Reading a nanobody's designed changes against a RelE/ParE family toxin

How does the starting design sit on its target? The target is a type II toxin-antitoxin system toxin of the RelE/ParE family, from Pseudomonas, and the binder is a nanobody, a single antibody domain of 113 residues. Both chains are numbered sequentially from their first residue. The structures and the binding effects discussed here are all computed estimates, and only experiments could confirm them.

The target sequence: MRTIALTEKARSDLLSIHEYYVANAGPKVAAGIILHLLEKLDPLTIFSSMGRPALRPGVRELVFVRYPFLALYRINDQEIQVIRIRHQRNA
The starting nanobody: DVQLQASGGGSVQAGGSLRLSCVASQNIRSFAWMGWYRQVPGSQRERVALIFRDIISYAGSVEGRFTISRDNAKNSIYLQMNNLKPEDSAVYYCRAVGRGTYWGQGTQVTVSS

In silico complex, binder last:
Amino acid sequence: MRTIALTEKARSDLLSIHEYYVANAGPKVAAGIILHLLEKLDPLTIFSSMGRPALRPGVRELVFVRYPFLALYRINDQEIQVIRIRHQRNA
Amino acid sequence: DVQLQASGGGSVQAGGSLRLSCVASQNIRSFAWMGWYRQVPGSQRERVALIFRDIISYAGSVEGRFTISRDNAKNSIYLQMNNLKPEDSAVYYCRAVGRGTYWGQGTQVTVSS
């Protein structure tokens, strides 16, 4: 079973998403969205290939159902490395 | 390597309080998020509380009774558990996620009627 790792860029993406939703939906809704996204990464530790191949070789995307975001990630021997969390329109 | 040491569990009667501590072997500012999870035998671990910078969230079943906090100087997070119920009995684990995922060994909380 692999573990989740976030790059500094992925962490920054989450903070930017949080700031957007604080402004547009208030802090409680924003916190709920961020924590939902973080929790939906956990199945990748068991089902690492559940996302789809991205354009860049070796990179996969997990499309979030409830919110219009996706996570770009790599799979290595011990980790699911989440590289970015992006809005689907910007992917 | 990152080590997380959870402590503070114990036995308490319903309505009582406990404070869990989790001490990391490295600077906790380097983690993306930390949190507390709990597990009853035969069940999956469930989220109790998460902290991501200044963003805090609680499971609905503990909101208003539990408080997560962080002390960067002591490389620690805490879970203050008030008004404990028998349903809160579980092994509690701290978790940290950054360049990897790390779990503490767990601390037992037992709440009797």

For this starting design the modelling offers no placement on the toxin that can be trusted. We can say which of the binder's loops a residue belongs to, but not what it touches. The starting design is our first reference, and each change is judged against the reference of its moment.

Take T101 first, a small polar residue in CDR3, the third binding loop. The trial is T101Y, which puts a large aromatic ring with a hydroxyl where a short side chain was. With no trusted contacts for T101, what would you expect from the extra bulk? The change is disfavored by the calculation, and the reference stays as it was. Y101 has no dependable placement either, so the contacts cannot tell us why.

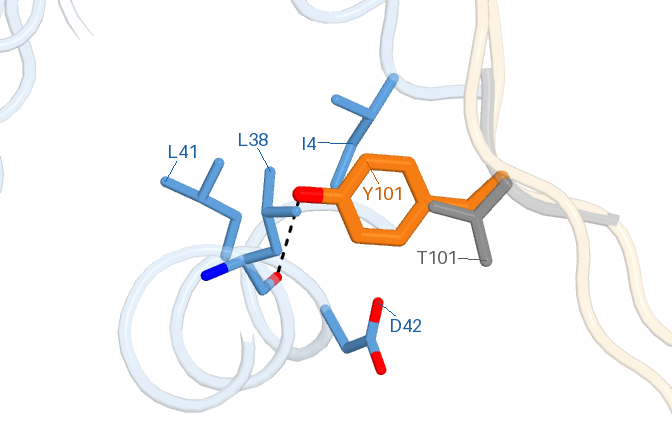
T101Y in CDR3, with the old side chain gray, the new one orange and target residues I4, L38, L41 and D42 blue. These views use one predicted model apiece and draw its polar contacts as dashes; only those that persist from model to model count as bonds in the text.

Now move to CDR2, the second loop, and make three changes at once: R53W/I55L/I56F. A positive charge gives way to a broad aromatic ring, one aliphatic side chain is swapped for its isomer, and another becomes aromatic. None of the three old residues has a reliable contact. Does a greasier loop help? The calculation neither favors nor disfavors the trio, and the reference is kept. The new side chains have no settled partners on the toxin, so there is nothing to show whether they cancel out or simply do not matter.

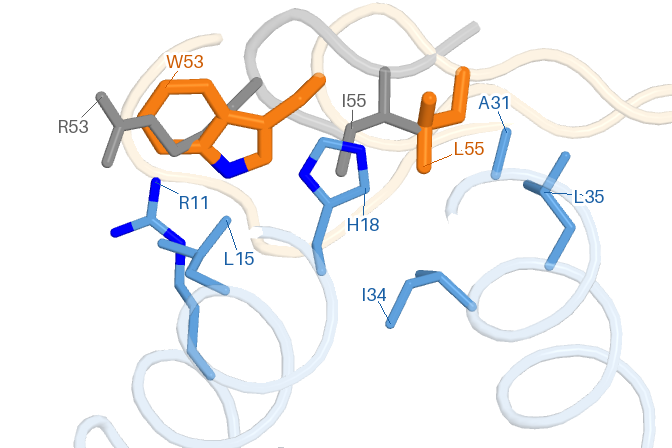
R53W and I55L in CDR2, drawn with target residues R11, L15, H18, A31, I34 and L35.

What if the changes are spread over all three loops? The next trial is W33M/L50M/R99N: a bulky tryptophan in CDR1 becomes a flexible methionine, a leucine in CDR2 also becomes methionine, and a charged arginine in CDR3 becomes a small, neutral asparagine. The old residues again have no trusted contacts. This combination is favored by the calculation and becomes the new reference. It also brings a placement that can be read. M50 rests against the toxin's L35 and L38, M33 lightly meets L38, and N99 sits close to A5, L6, R11 and E79. Flexible, nonpolar methionines plausibly suit leucines on a helix, but the three changes arrived together, so none can be given the credit.

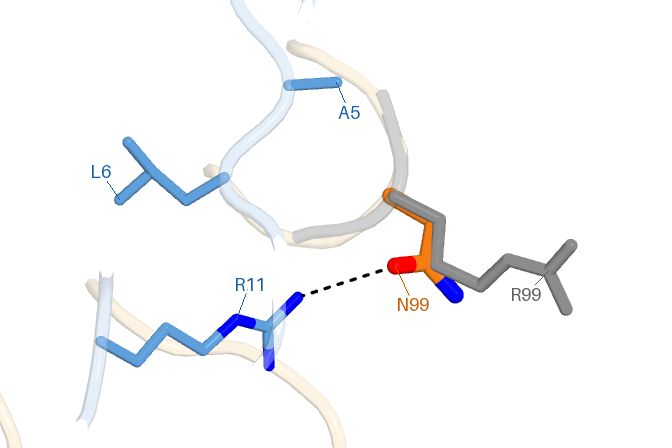
R99N in CDR3, drawn with target residues A5, L6 and R11.

With contacts to read, consider S30T/F52L/R95K. In the reference, the backbone of S30 in CDR1 hydrogen-bonds to the toxin's R11, F52 in CDR2 packs against L14, L15 and I34, and R95 in CDR3 forms a salt bridge with D42. Each replacement is a near relative: one hydroxyl for another, one hydrophobic for another, one positive charge for another. Is similar good enough? No: the set is strongly disfavored by the calculation, and the reference stands. The dependable placement disappears, and all three sets of contacts go with it. Lysine keeps arginine's charge but not its shape, and leucine lacks the aromatic ring, so either could plausibly contribute, but the trial cannot separate them.

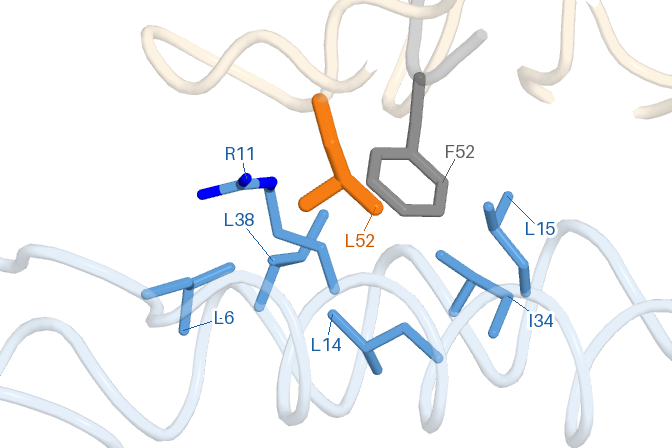
F52L in CDR2, drawn with target residues L6, R11, L14, L15, I34 and L38.

Return to position 101, where the reference still has threonine. Its side chain now hydrogen-bonds to the backbone of the toxin's I4, and it also packs against T3. The change is T101L, which gives up the hydroxyl for a larger, purely hydrophobic side chain. Is losing that hydrogen bond a fair price? The calculation favors the change by a wide margin, and L101 joins the reference. The binder shifts on the toxin. L101 now packs against I4, L6, L38 and L41, while its backbone bonds with that of I4. Elsewhere M33 gains packing on L35, and the framework residue Y37 meets E39 with a hydrogen bond and packing. Contacts from S30 and A32 to R11, and from F52 to L14, are lost. The likely reason is simple: a hydrophobic side chain suits a cluster of hydrophobic ones.

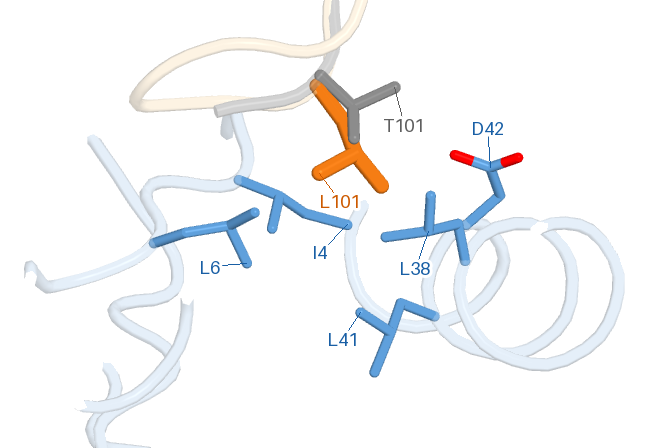
T101L in CDR3, drawn with target residues I4, L6, L38, L41 and D42.

Next comes I55L, a change seen earlier in company and now made alone. I55, in CDR2, packs against the toxin's P27. Leucine has the same atoms, differently branched. Can so small a rearrangement matter? It is favored by the calculation, and L55 is carried forward. The new side chain touches P27, K28 and A31, all lightly, and F52 nearby gains packing on L35. Perhaps the different branching lets the side chain spread over more of the surface, though such light contacts are modest evidence.

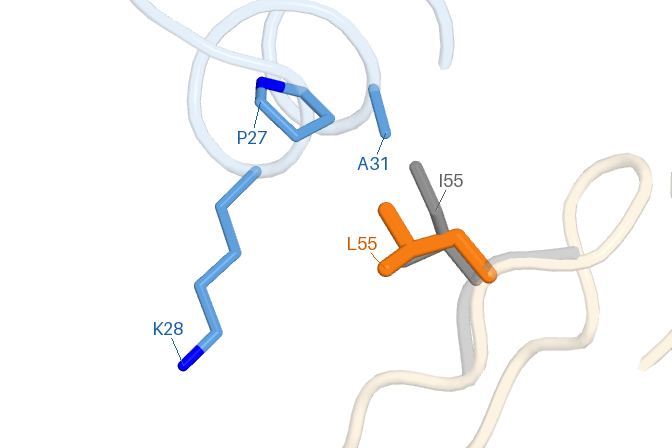
I55L in CDR2, drawn with target residues P27, K28 and A31.

How much polarity will the loops accept? The trial is F52K/R53N/G98Y. In the reference, F52 packs against H18, A31, I34 and L35, R53 lightly touches L15 and H18, and G98 in CDR3 lies near L6 and R11. Here the calculation sees no real difference, so the reference does not move. K52 keeps only H18, N53 has no steady partner, and Y98 stays near L6 and R11. L101 also loses L6, and W103, a framework residue, loses D42. Because so many contacts vanish at so little predicted cost, the count of contacts looks like a poor guide here.

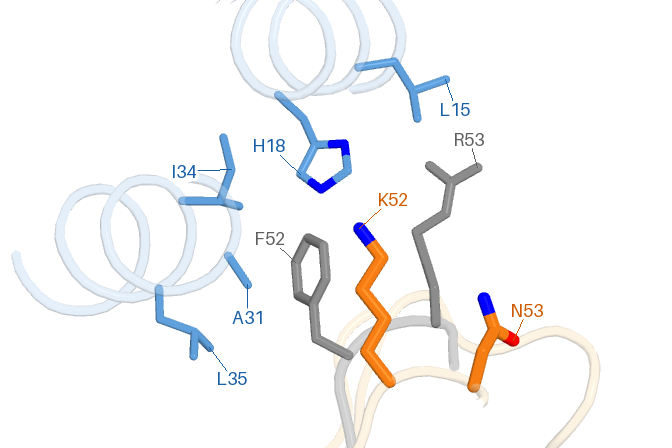
F52K and R53N in CDR2, drawn with target residues L15, H18, A31, I34 and L35.

Now a very small change, V97I. V97 is in CDR3 and packs against the toxin's L38. Isoleucine is just as hydrophobic and one carbon larger. Would you bet on gain, loss or neither? The calculation strongly disfavors it, and valine remains. I97 still packs against L38, while W103 loses its contact with D42. The contacts alone do not account for so large a drop. The extra carbon may be hard to fit here, but that is only a guess from size.

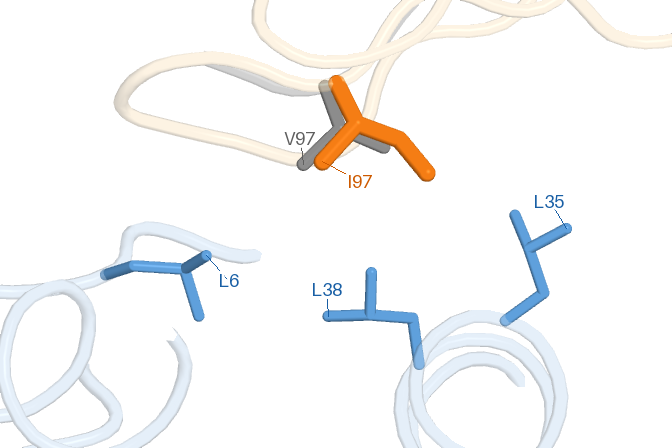
V97I in CDR3, drawn with target residues L6, L35 and L38.

If leucine at 101 packs on four hydrophobic residues, would a bigger hydrophobic do more? The trial is L101F, starting from a residue that touches I4, L6, L38 and L41 and bonds to the backbone of I4. Phenylalanine is disfavored by the calculation, and the reference keeps leucine. F101 holds every one of those contacts and adds D42, yet F52 loses L35 and W103 loses D42. The ring's bulk may fit less easily, which would be a matter of size rather than of greasiness.

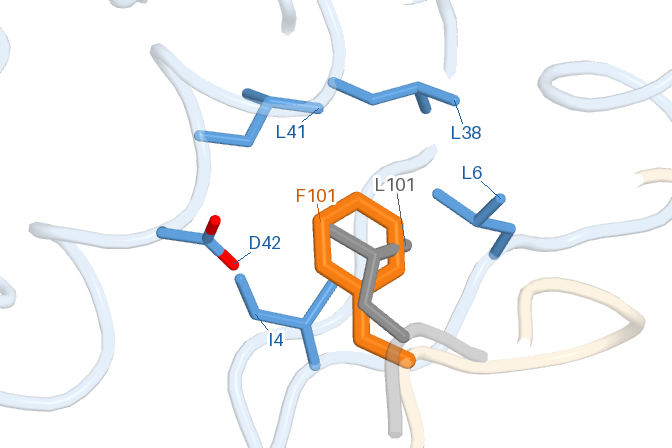
L101F in CDR3, drawn with target residues I4, L6, L38, L41 and D42.

Consider G98R by itself. Glycine, with no side chain, lies lightly against L6 and R11, and arginine brings length and positive charge. Does that charge find a use? By the calculation it makes next to no difference, and glycine stays. R98 has the same slight contacts as before, and W103 loses D42. One charge gained near the toxin's own R11 offers no obvious partner, which fits the lack of benefit.

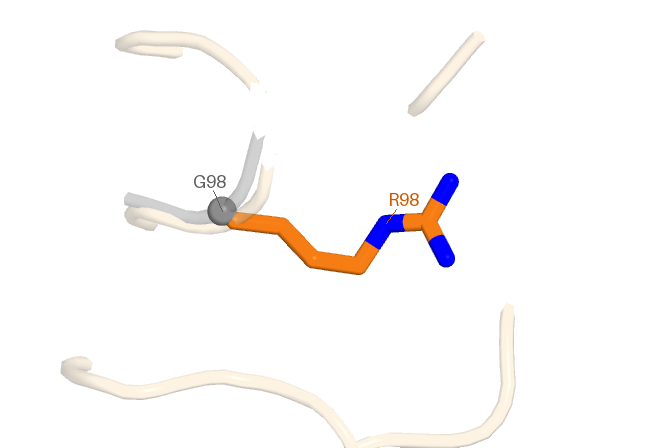
G98R in CDR3, where no target residue lies close enough to be drawn.

What happens if position 101 receives a charge? L101D replaces the leucine that packs on I4, L6, L38 and L41 with a short, negative side chain. This change is heavily disfavored by the calculation, so the reference is unchanged. The trusted placement is lost, and D101 has no contacts we can rely on. The likely reason is that a charged group is poorly suited to hydrophobic surroundings.

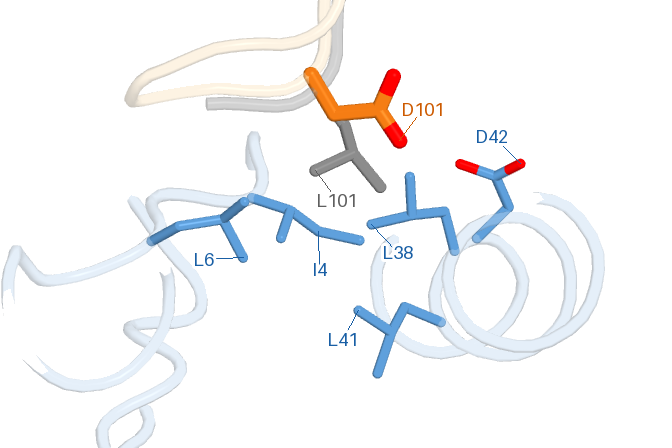
L101D in CDR3, laid onto the earlier pose, drawn with target residues I4, L6, L38, L41 and D42.

Could a small polar group do something at 98? G98S adds only a hydroxymethyl to a glycine that grazes L6 and R11. The calculation rates the two about equal, and the reference is retained. S98 grazes the same two residues, and F52 loses L35. The added group seems too small and too lightly placed to matter.

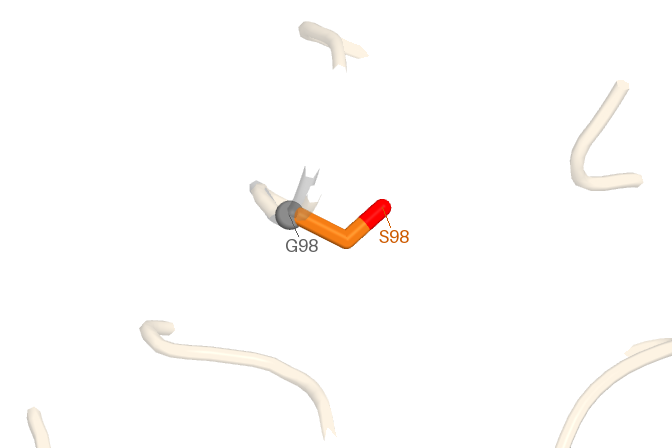
G98S in CDR3, where no target residue lies close enough to be drawn.

Now test F52 alone, with F52D. The phenylalanine packs on H18, A31, I34 and L35, and aspartate is small and negative. How much is that aromatic contact worth? Neither residue is clearly favored by the calculation, and F52 stays. D52 only brushes H18, L101 loses L6, and M33 gains I34. The ring's broad contact therefore appears to carry little of the predicted binding, or its loss is offset elsewhere.

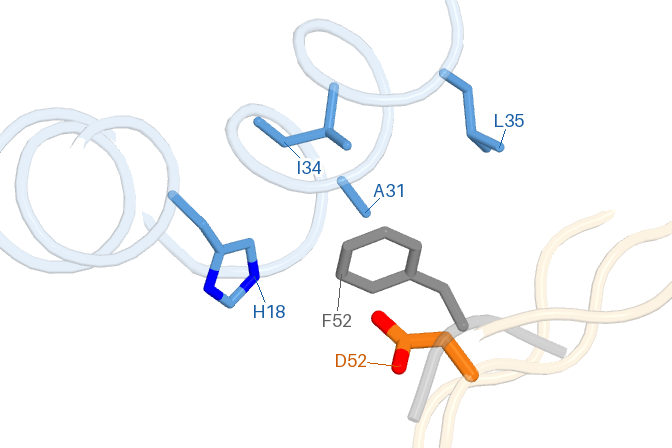
F52D in CDR2, drawn with target residues H18, A31, I34 and L35.

Next door, R53 lightly touches L15 and H18. The trial is R53Y, an aromatic ring for a long positive chain. Is a residue with such slight contacts free to vary? Not this way: the change is strongly disfavored by the calculation, and arginine remains. Y53 still touches L15 lightly but no longer H18. That small loss does not explain the size of the drop, and asparagine was tolerated here in company, so arginine's charge is not plainly the answer.

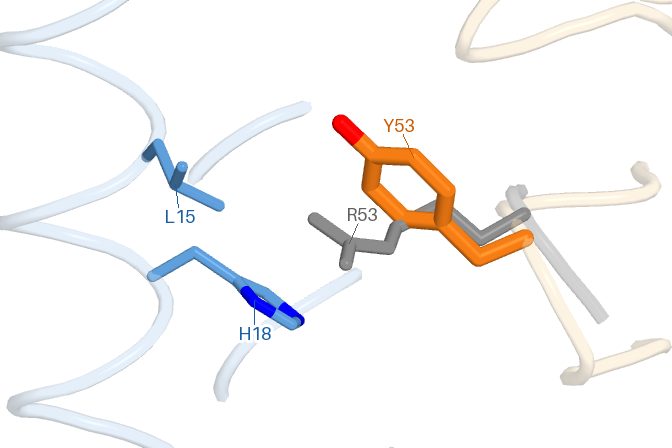
R53Y in CDR2, drawn with target residues L15 and H18.

What of the smallest possible side chain at 98? G98A adds a single methyl to the glycine beside L6 and R11. The calculation is indifferent, and the reference keeps glycine. A98 touches the same pair lightly, while W103 loses D42. A methyl is probably too small to gain or spoil much here.

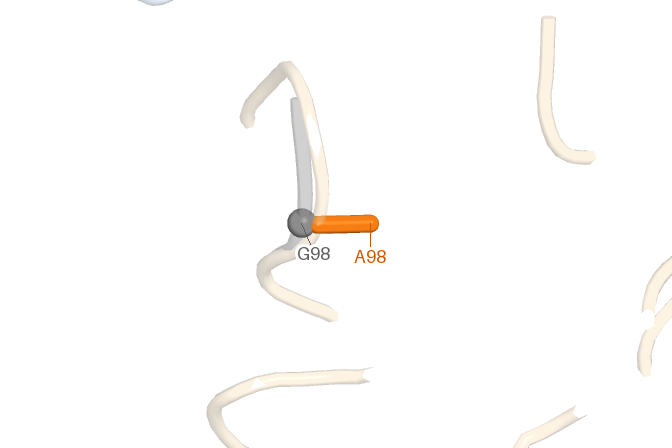
G98A in CDR3, where no target residue lies close enough to be drawn.

Two positions along, G100 lies lightly against I4, A5 and L6. Does G100A, another single methyl, behave differently so close to the toxin's strand? It leaves the calculation's verdict essentially level, and the reference holds. A100 keeps those three light contacts and adds T3, while F52 loses L35. The methyl is tolerated, but it reaches too little to earn a clear gain.

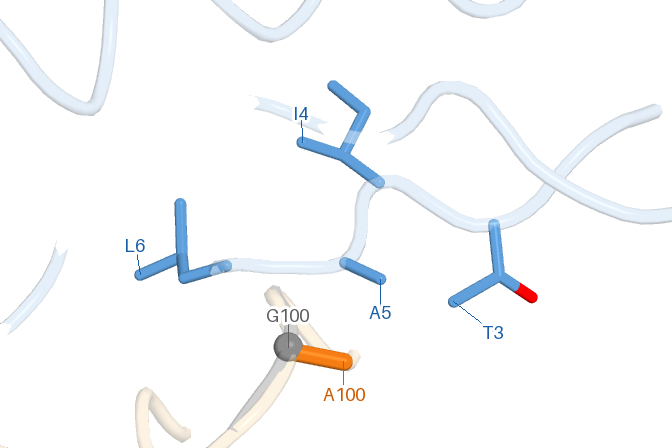
G100A in CDR3, drawn with target residues T3, I4, A5 and L6.

Turn to CDR1 and M33, which packs against the toxin's L35. The trial is M33T, a shorter side chain carrying a hydroxyl. Does this position need methionine's reach? The calculation answers with a strong preference for the reference, so T33 is disfavored and set aside. T33 only grazes L35. A shorter, more polar side chain is likely a weaker match for a leucine.

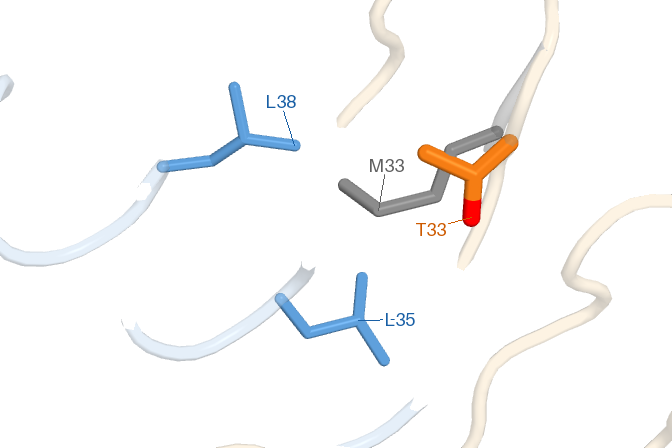
M33T in CDR1, drawn with target residues L35 and L38.

One more question for position 101: can an aromatic ring with a hydroxyl, L101Y, replace the leucine that packs on I4, L6, L38 and L41? Tyrosine is strongly disfavored by the calculation, and leucine keeps its place. No trusted placement survives, so Y101 has no contacts to report. Its bulk and its polar hydroxyl may both count against it among these hydrophobic neighbors.

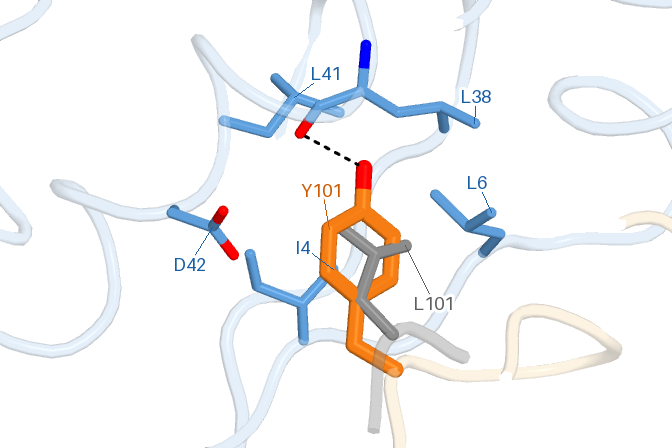
L101Y in CDR3, drawn with target residues I4, L6, L38, L41 and D42.

The overall best is therefore the reference that has stood since I55L. It differs from the start by W33M, L50M, I55L, R99N and T101L, and is favored over it by a wide margin in the calculation.

The final nanobody: DVQLQASGGGSVQAGGSLRLSCVASQNIRSFAMMGWYRQVPGSQRERVAMIFRDLISYAGSVEGRFTISRDNAKNSIYLQMNNLKPEDSAVYYCRAVGNGLYWGQGTQVTVSS

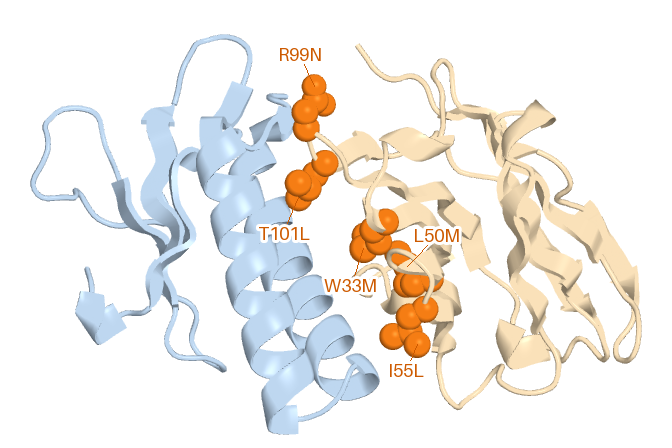
The whole final complex, with the target pale blue, the binder pale orange and the side chains that differ from the start shown as orange spheres.

What, then, does this toxin want from a binder? The predictions favor a hydrophobic center facing L35, L38 and L41 on the helix and I4 and L6 on the strand. Position 101 matters most clearly: leucine is favored there, threonine and phenylalanine less so, and aspartate and tyrosine are best avoided. Position 33 favors methionine over a short, polar threonine. M50 also packs on L35, though it was tested only in company. At 97, valine is favored over the slightly larger isoleucine, and at 55, leucine over isoleucine.

Around that center the toxin offers acids. R95 pairs with D42 and R47 with E39, so positive side chains make sense at both, although R95 was changed only within a group and R47 never was. The backbones of N99 and L101 bond with those of L6 and I4. Positions 98 and 100 accept small changes without clear gain, and 52 tolerates even a charge, despite its many contacts. Tyrosine at 53 is best avoided, for reasons the contacts leave open. The broader lesson is to match size and polarity at the center first, and not to judge a change by its number of contacts alone.